Q: The target is the bacterial endoribonuclease YoeB: MKVTFTRDGWADYTSWANERATLKRINRMIEEAVRDPAVGIGKPERLSHNLSGYWSRRITDEHRLVYRVRDEELVIVQARYHY

The starting binder is a nanobody: QLQLVESGGGLVQAGGSMRLSCAASGTIDDYYVGWHRQAPGKQRELVARIFGTLTYYDDSVKGRFTISRDNTKNTVYLQMNSLKVEDTAVYYCAAEDVLDTPDSSGRYIYWGQGTQVTVSS

Co-folded model of the target and the binder:
């Protein structure tokens, strides 16, 4: 499955560069989501009734990994809490 | 091209409530949809934003404003409670494509025409 980052997703991902434990957790989440969007660490949950293919996983209590799965593509749209 | 039409603005007394609506011309499933406001002489600022079940609020409105969506109508609402004179502004609905990838193009935002909210003391 192809992995792509949005502008926000890449900015969030790279913002963890100095937080090695968190970045390793995010990398594991991405690897698990590529195999199965619904299975893995961080309590995978659908964001919008599966209609648009968007999911979230808990990086921490505050931060979420948000991704879309459609047509064999996984798109990382967020990897940090922000507005 | 996505079009956004705001409604629900007007005059309200401080302490009162008002509900703004933003009707989209198509599906908003792939968009961050938010409300921005611009008071006279100030920069336009994000007030609240929704994506799926995820919501975000500016600290100045937390606990008073609630953003929600109605997927059957492609409509996003801003419920504004405990209104203050400082909430007086033109409120704009905006939509940003969540699937915007890194490239040389700037981020594109669809804007509504705005609706005036005036809070009187």
């Amino acid at each position: 499955m192809k992995v792509t980052f949005t502008r926000d997703g890449w900015a969030d991902y790279t913002s963890w560069a100095n937080e090695r434990a968190t970045l390793k957790r995010i990398n594991r989440m991405i690897e698990e989501a590529v195999r199965d969007p619904a299975v893995g660490i961080g309590k995978p949950e659908r964001l919008s009734h599966n209609l648009s293919g968007y999911w979230s996983r808990r990086i921490t209590d505050e931060h979420r990994l948000v991704y879309r799965v459609r047509d064999e593509e996984l798109v990382i749209v967020q990897a940090r809490y922000h507005y | 091209q996505l079009q956004l039409v705001e409604s629900g603005g007007g005059l309200v007394q401080a302490g009162g409530s008002m509900r703004l609506s933003c009707a989209a011309s198509g599906t908003i499933d792939d968009y961050y949809v938010g409300w921005h406001r611009q008071a006279p002489g100030k920069q336009r600022e994000l007030v609240a934003r929704i994506f799926g079940t995820l919501t975000y609020y500016d600290d100045s409105v937390k606990g008073r404003f609630t953003i929600s969506r109605d997927n059957t109508k492609n409509t996003v609402y801003l419920q504004m409670n405990s209104l203050k004179v400082e909430d007086t502004a033109v409120y704009y609905c905006a939509a940003e494509d969540v699937l915007d990838t890194p490239d040389s193009s700037g981020r594109y935002i669809y804007w509504g025409q705005g609706t005036q909210v005036t809070v009187s003391s």

Where do they meet?

A: The binder's CDR2 lies against target L47, Y54, Y81 and Y83. CDR1 also reaches target Y54, while CDR3 meets Y54, R68 and the helix carrying R7 and D8. Numbering is sequential along each chain, not by an antibody scheme. Nothing here is measured: structures and outcomes alike are computed predictions.

Q: Binder D30, in CDR1, hydrogen-bonds to target Y54 and rests against it. Is predicted binding better after D30V, or not?

A: Not. It's far worse, and no reliable pose emerges. Valine's side chain cannot accept a hydrogen bond, so the link to the tyrosine probably matters.

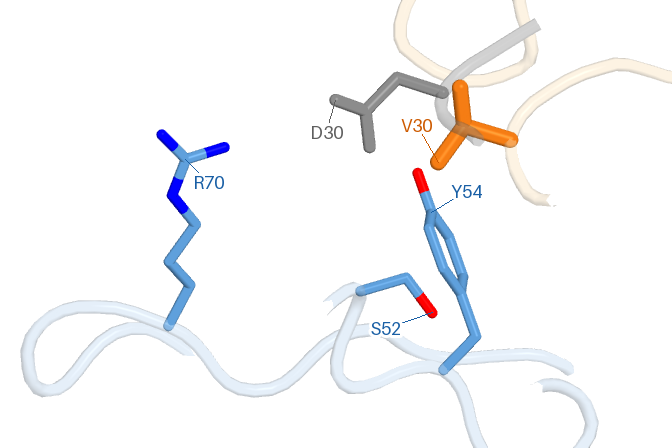
D30V near target S52, Y54 and R70, with the old side chain gray, the new one orange and target residues blue. Dashes in these pictures mark polar contacts in a single prediction; a bond that most other predictions lack is treated as absent in the text.

Q: Binder L99, in CDR3, lies against target R68. What's the verdict on L99Y?

A: Unfavourable, with weaker predicted binding. The mutant's placement is uncertain, so it is only a guess that a rigid ring fits less well than leucine.

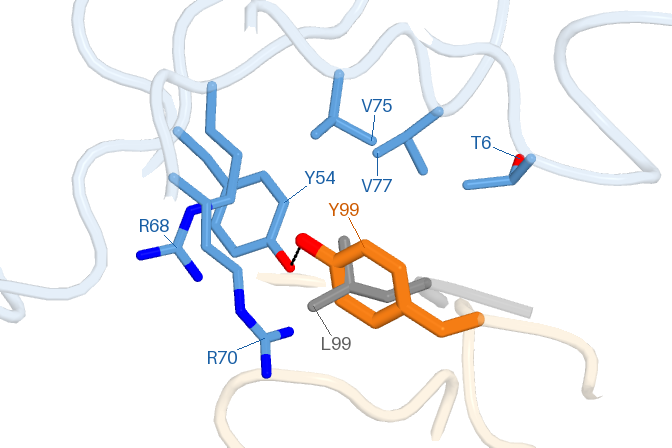
L99Y with target T6, R68, V75 and V77.

Q: Binder Y56, in CDR2, sits against target Y81 and Y83. True or false: Y56V would boost predicted affinity.

A: False; computed affinity falls steeply, with no dependable pose. Valine is probably too short to replace a ring among the target's C-terminal aromatics.

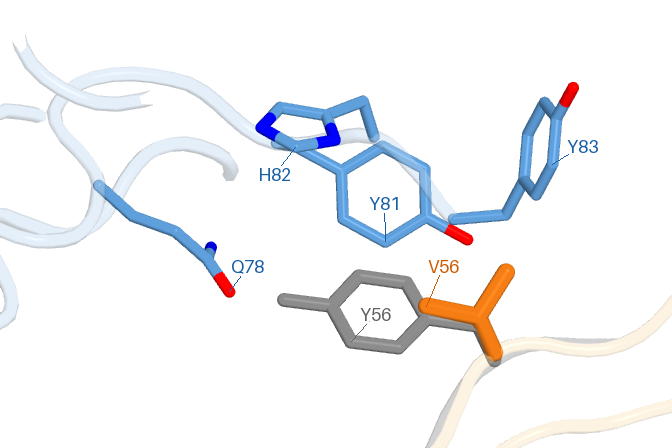
Y56V laid onto the earlier design's pose, beside target Y81, H82 and Y83.

Q: Binder Y32, in CDR1, grazes target D8, V77 and Q78, and binder L99 contacts R68. What would you expect Y32R with L99G to do to binding?

A: Probably weaken it. The complex cannot be placed with confidence. Glycine gives up leucine's packing and may loosen the loop, but either replacement could be responsible.

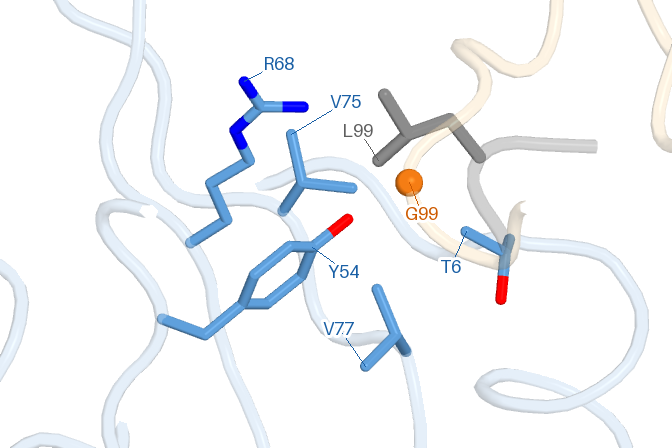
L99G with target Y54, R68 and V77.

Q: Does Y32K alone, at that lightly touching position, compromise recognition of the target?

A: No, predicted recognition is about the same. The lysine forms a salt bridge with target D8, perhaps just repaying the cost of drawing both charges out of water. The starting design remains the incumbent.

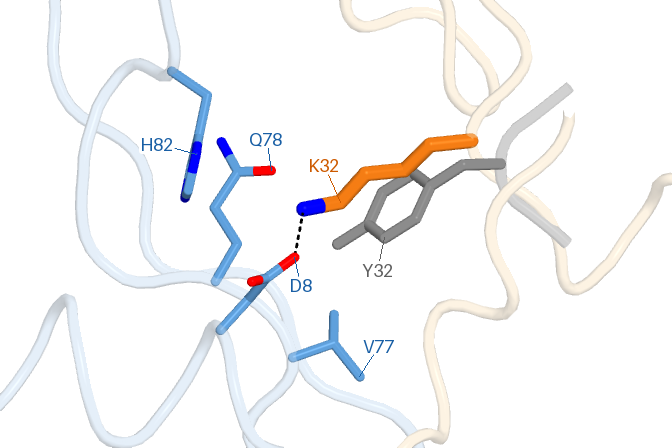
Y32K with target D8, V77, Q78 and H82.

Q: Binder R49, in CDR2, leans on target Y83 and hydrogen-bonds to its backbone. Is modelled binding better after R49A, or not?

A: Not. It's predicted to be worse. The binder takes a different pose, with the alanine against target W10, suggesting that arginine helps anchor it at the target's C-terminus.

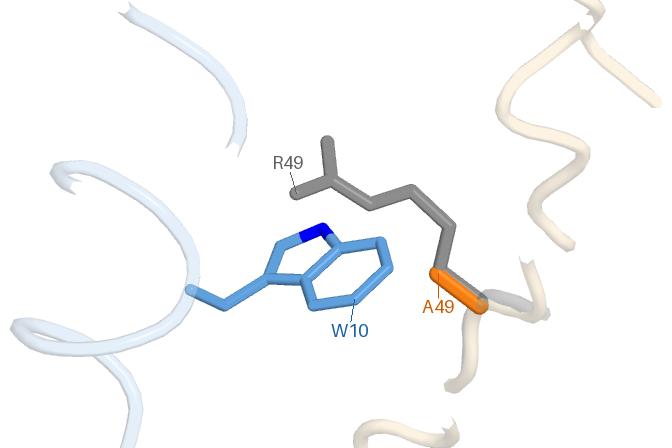
R49A beside target W10, with the old binder laid onto the new pose.

Q: Binder G52, also in CDR2, only brushes target L47. What's the verdict on G52W?

A: Favourable: predicted binding improves, and this mutant becomes the incumbent. Tryptophan spreads over target L47, S48, N50 and Y54, probably burying surface that glycine leaves open. Elsewhere, binder S104 gains hydrogen bonds to target R7, while binder R49 and F51 lose their packing against Y83 and L47, respectively.

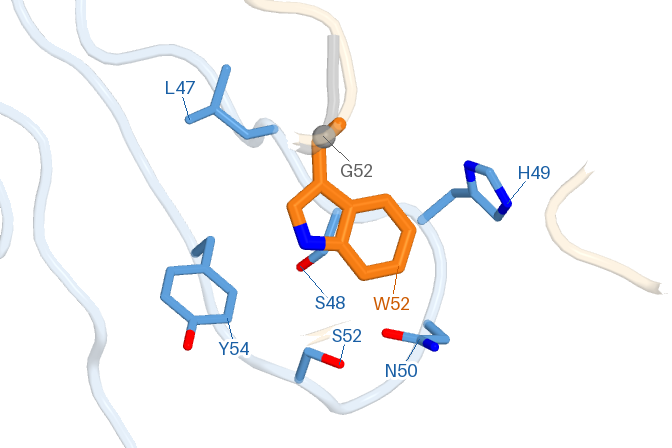
G52W with target L47, S48, N50 and Y54.

Q: Nearby, binder L54 touches target L47. True or false: L54T would raise predicted affinity.

A: False; computed affinity goes down. Threonine instead hydrogen-bonds to target Q78 and meets Y81, while binder W52 loses target N50 and binder V98 loses target Y54. The hydrophobic pairing of leucines may keep CDR2 in register.

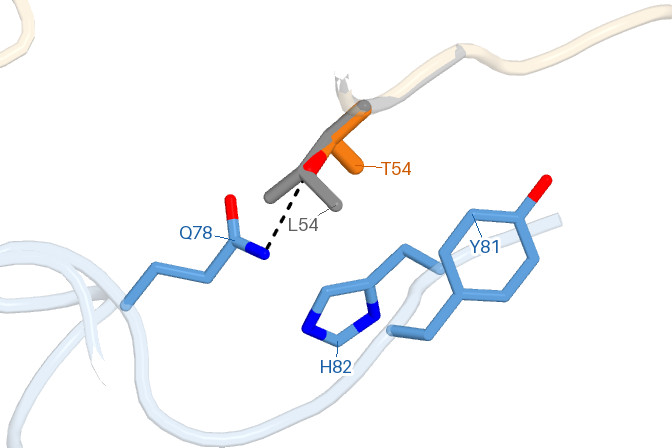
L54T near target Q78, Y81 and H82, with the old binder laid onto the new pose.

Q: Binder G106, in CDR3, skims target R7. What should G106S do to binding, if anything?

A: Probably nothing; the prediction is about level, so glycine stays. Serine also only skims R7, and binder S104 loses one hydrogen bond to that arginine. The position seems peripheral.

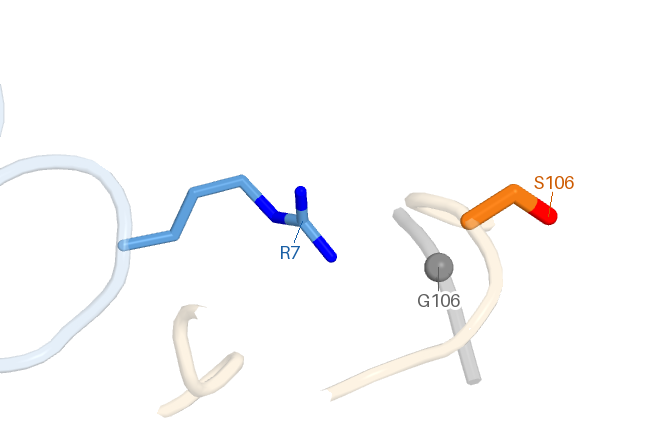
G106S beside target R7.

Q: Back at binder L99, which rests on target R68, does L99W compromise recognition?

A: Yes, predicted recognition suffers. Tryptophan settles on target T6 and V75 instead, and binder D100 and T101 lose their backbone hydrogen bonds to target R7. As with tyrosine, a bulky ring may be hard to accommodate without displacing CDR3.

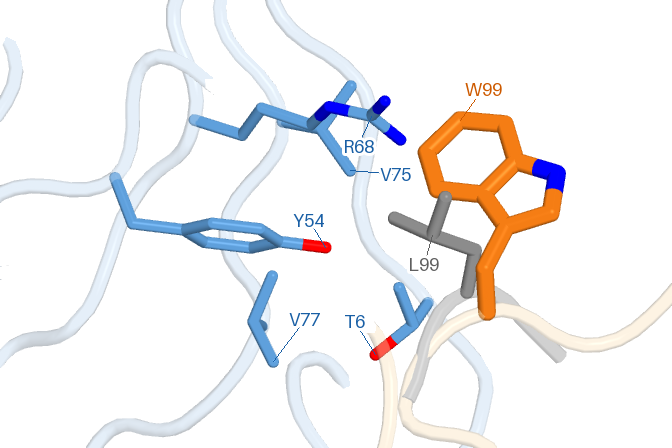
L99W with target T6, R68 and V75.

Q: Binder W52 covers target L47, S48, N50 and Y54, while binder D103, in CDR3, now has no stable contact. Is predicted binding better after W52G with D103Y, or not?

A: Not. It comes out worse. Glycine only grazes target L47, S48 and L51, and the tyrosine hardly reaches R7. Undoing the helpful tryptophan is the likely cause, though this pair doesn't isolate it.

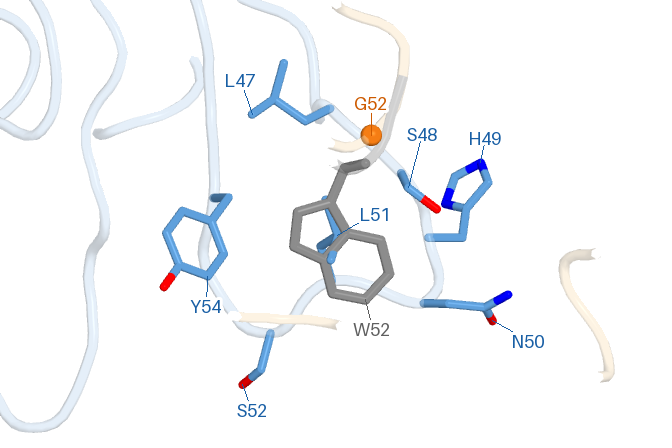
W52G with target L47, S48, N50, L51 and Y54.

Q: What's the verdict on W52T, which puts a small polar side chain over that same patch?

A: Unfavourable, with weaker modelled binding. Threonine keeps target L47 and Y54 but not S48 or N50. Broad coverage seems to count, and a new hydrogen bond from binder Y32 to target D8 doesn't make up the loss.

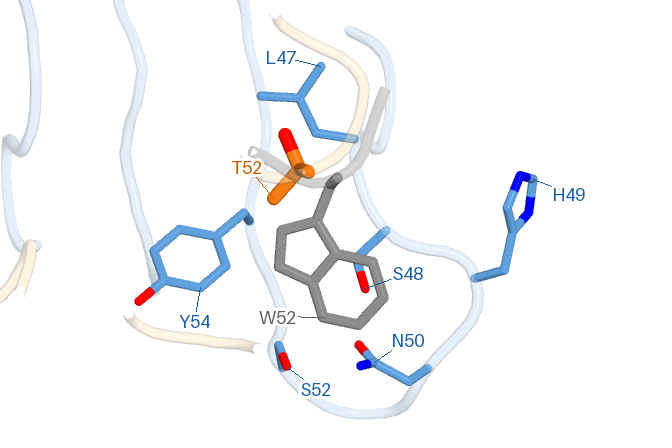
W52T with target L47, S48, N50 and Y54.

Q: Binder D97, in CDR3, has no lasting contact with the target. True or false: D97N would boost predicted affinity.

A: True, computed affinity goes up, and N97 joins W52 in the incumbent. The contacts don't explain it. Asparagine has no steady partner either, target R7 loses a salt bridge to binder D100 and a hydrogen bond to binder T101, and binder E96 comes near the like-charged target D8.

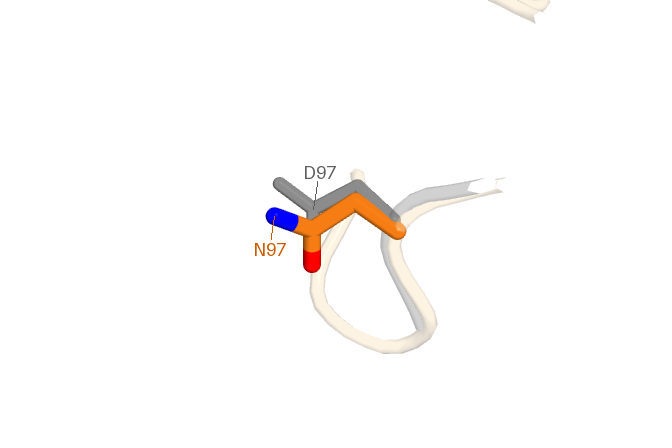
D97N, with no target residue close enough to draw.

Q: Binder R49 now hydrogen-bonds to the backbone of target H82 and lies on Y83; binder W52 covers target L47, S48 and N50. What would you expect from R49Q with W52M?

A: Weaker binding, by the prediction. Glutamine holds no steady contact, and methionine reaches target L47, S48 and Y54 but misses N50. Both losses plausibly hurt, and their shares can't be separated.

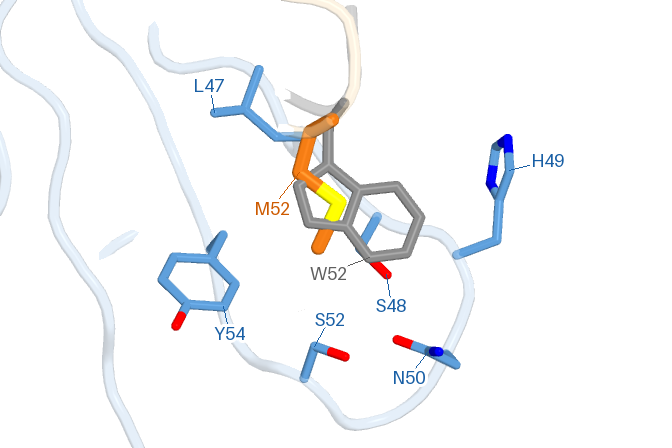
W52M with target L47, S48, N50 and Y54.

Q: In CDR3, binder D100 pairs backbone to backbone with target R7, which binder S105 just brushes. Does D100Q with S105P compromise recognition?

A: No, predicted recognition improves, and both are carried forward. Glutamine keeps the backbone hydrogen bond, while proline has no persistent contact. No new interaction explains the gain. Proline may stiffen the loop, or shedding a negative charge may help, but neither replacement can take the credit alone.

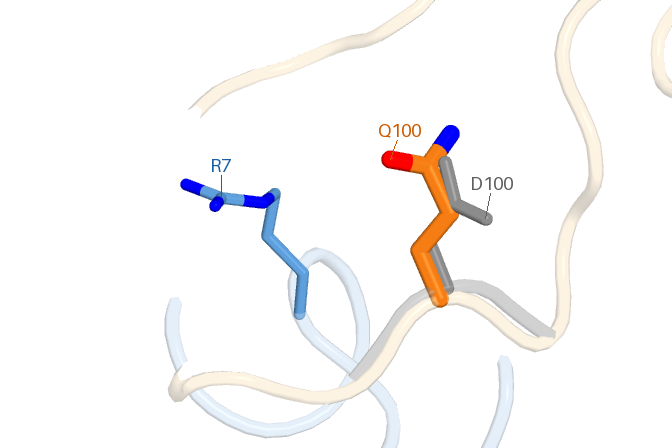
D100Q beside target R7.

Q: Binder D30 still hydrogen-bonds to target Y54, and binder L99 still lies on target R68. Is predicted binding better after D30T with L99D, or not?

A: Not. It's far worse. The new aspartate forms a salt bridge with R68, but threonine makes only glancing contact with Y54 and R68. Losing the Y54 hydrogen bond would fit the D30V result, though losing leucine's packing could matter too.

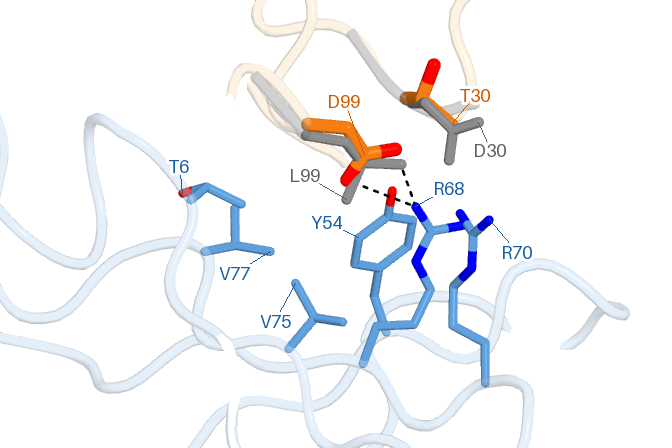
L99D and D30T with target Y54, R68 and R70.

Q: In the incumbent, binder Y32 hydrogen-bonds to target Q78. What's the verdict on Y32K in this setting?

A: Unfavourable, with much weaker predicted binding. The pose shifts, leaving lysine just within reach of target Y81 and Y83. Binder D29 and W52 lose target N50, and binder Y56 loses target H82. The same replacement is neutral in the starting design, probably because tyrosine there has no hydrogen bond to give up.

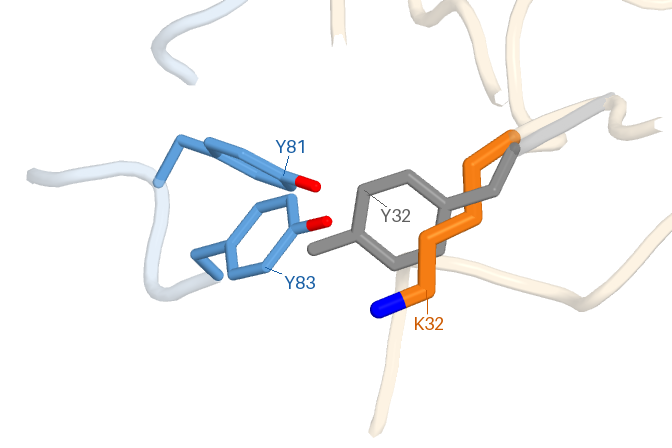
Y32K near target Y81 and Y83, with the old binder laid onto the new pose.

Q: Binder Y108, in CDR3, has no consistent target contact. True or false: Y108L would boost predicted affinity.

A: False; computed affinity stays about level, and the incumbent stands. Leucine finds no partner either, so the position probably lies outside the working interface.

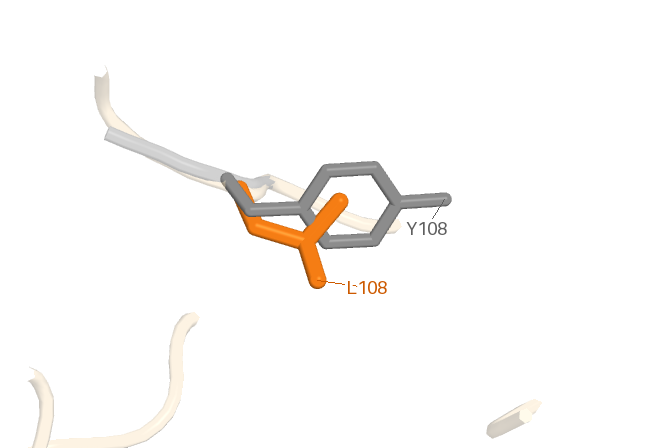
Y108L, with no target residue near enough to show.

Q: Binder D103 likewise lacks a steady partner. What would you expect D103Y alone to do to binding?

A: Probably nothing; the prediction hardly moves, and aspartate stays. Tyrosine makes no stable contact. That points to W52G as the harmful half of the earlier pair, although the background differs.

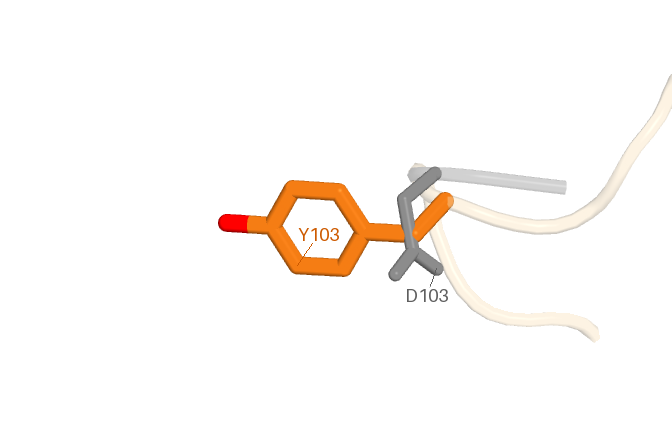
D103Y, with no target residue close enough to draw.

Q: Which design is best overall?

A: The one carrying G52W, D97N, D100Q and S105P. It is predicted to bind far better than the start, with a confidently modelled interface.

Its sequence is: QLQLVESGGGLVQAGGSMRLSCAASGTIDDYYVGWHRQAPGKQRELVARIFWTLTYYDDSVKGRFTISRDNTKNTVYLQMNSLKVEDTAVYYCAAENVLQTPDSPGRYIYWGQGTQVTVSS

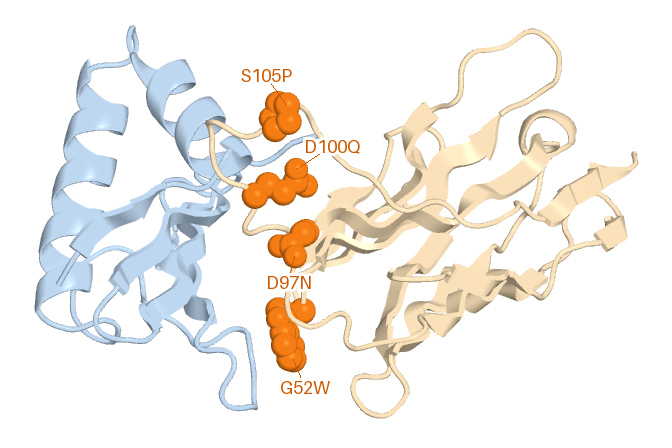
The whole final complex, with the target pale blue, the binder pale orange and side chains that differ from the start as orange spheres.

Q: What does this target want from a binder?

A: In CDR2, the predictions favour broad packing: a large aromatic at binder 52 over target L47, S48 and N50, leucine at binder 54 against L47, and tyrosine at binder 56 among target Y81, H82 and Y83. They also favour the long arginine at binder 49, which ends up lying on Y83 and hydrogen-bonding to target Q78. In CDR1, they favour hydrogen-bonding partners, with D30 for target Y54 and, once that contact forms, Y32 for Q78.

In CDR3, the favoured design keeps leucine at 99 against target R68, backbone hydrogen bonds from Q100 and S104 to target R7, P102 against target F5, T6, R7 and W10, and a salt bridge from R107 to target D8. Neutral N97 and the pairing of Q100 with P105 help for reasons the contacts don't show, while binder 103, 106 and 108 tolerate the replacements tried.

The predictions argue against shrinking binder 49, 52, 54 or 56, giving up the aspartate at 30, or putting a bulky ring at 99. They also give no reward for trading an existing contact for a salt bridge: neither the mutant with K32 bridged to target D8 nor the one with D99 bridged to target R68 comes out ahead.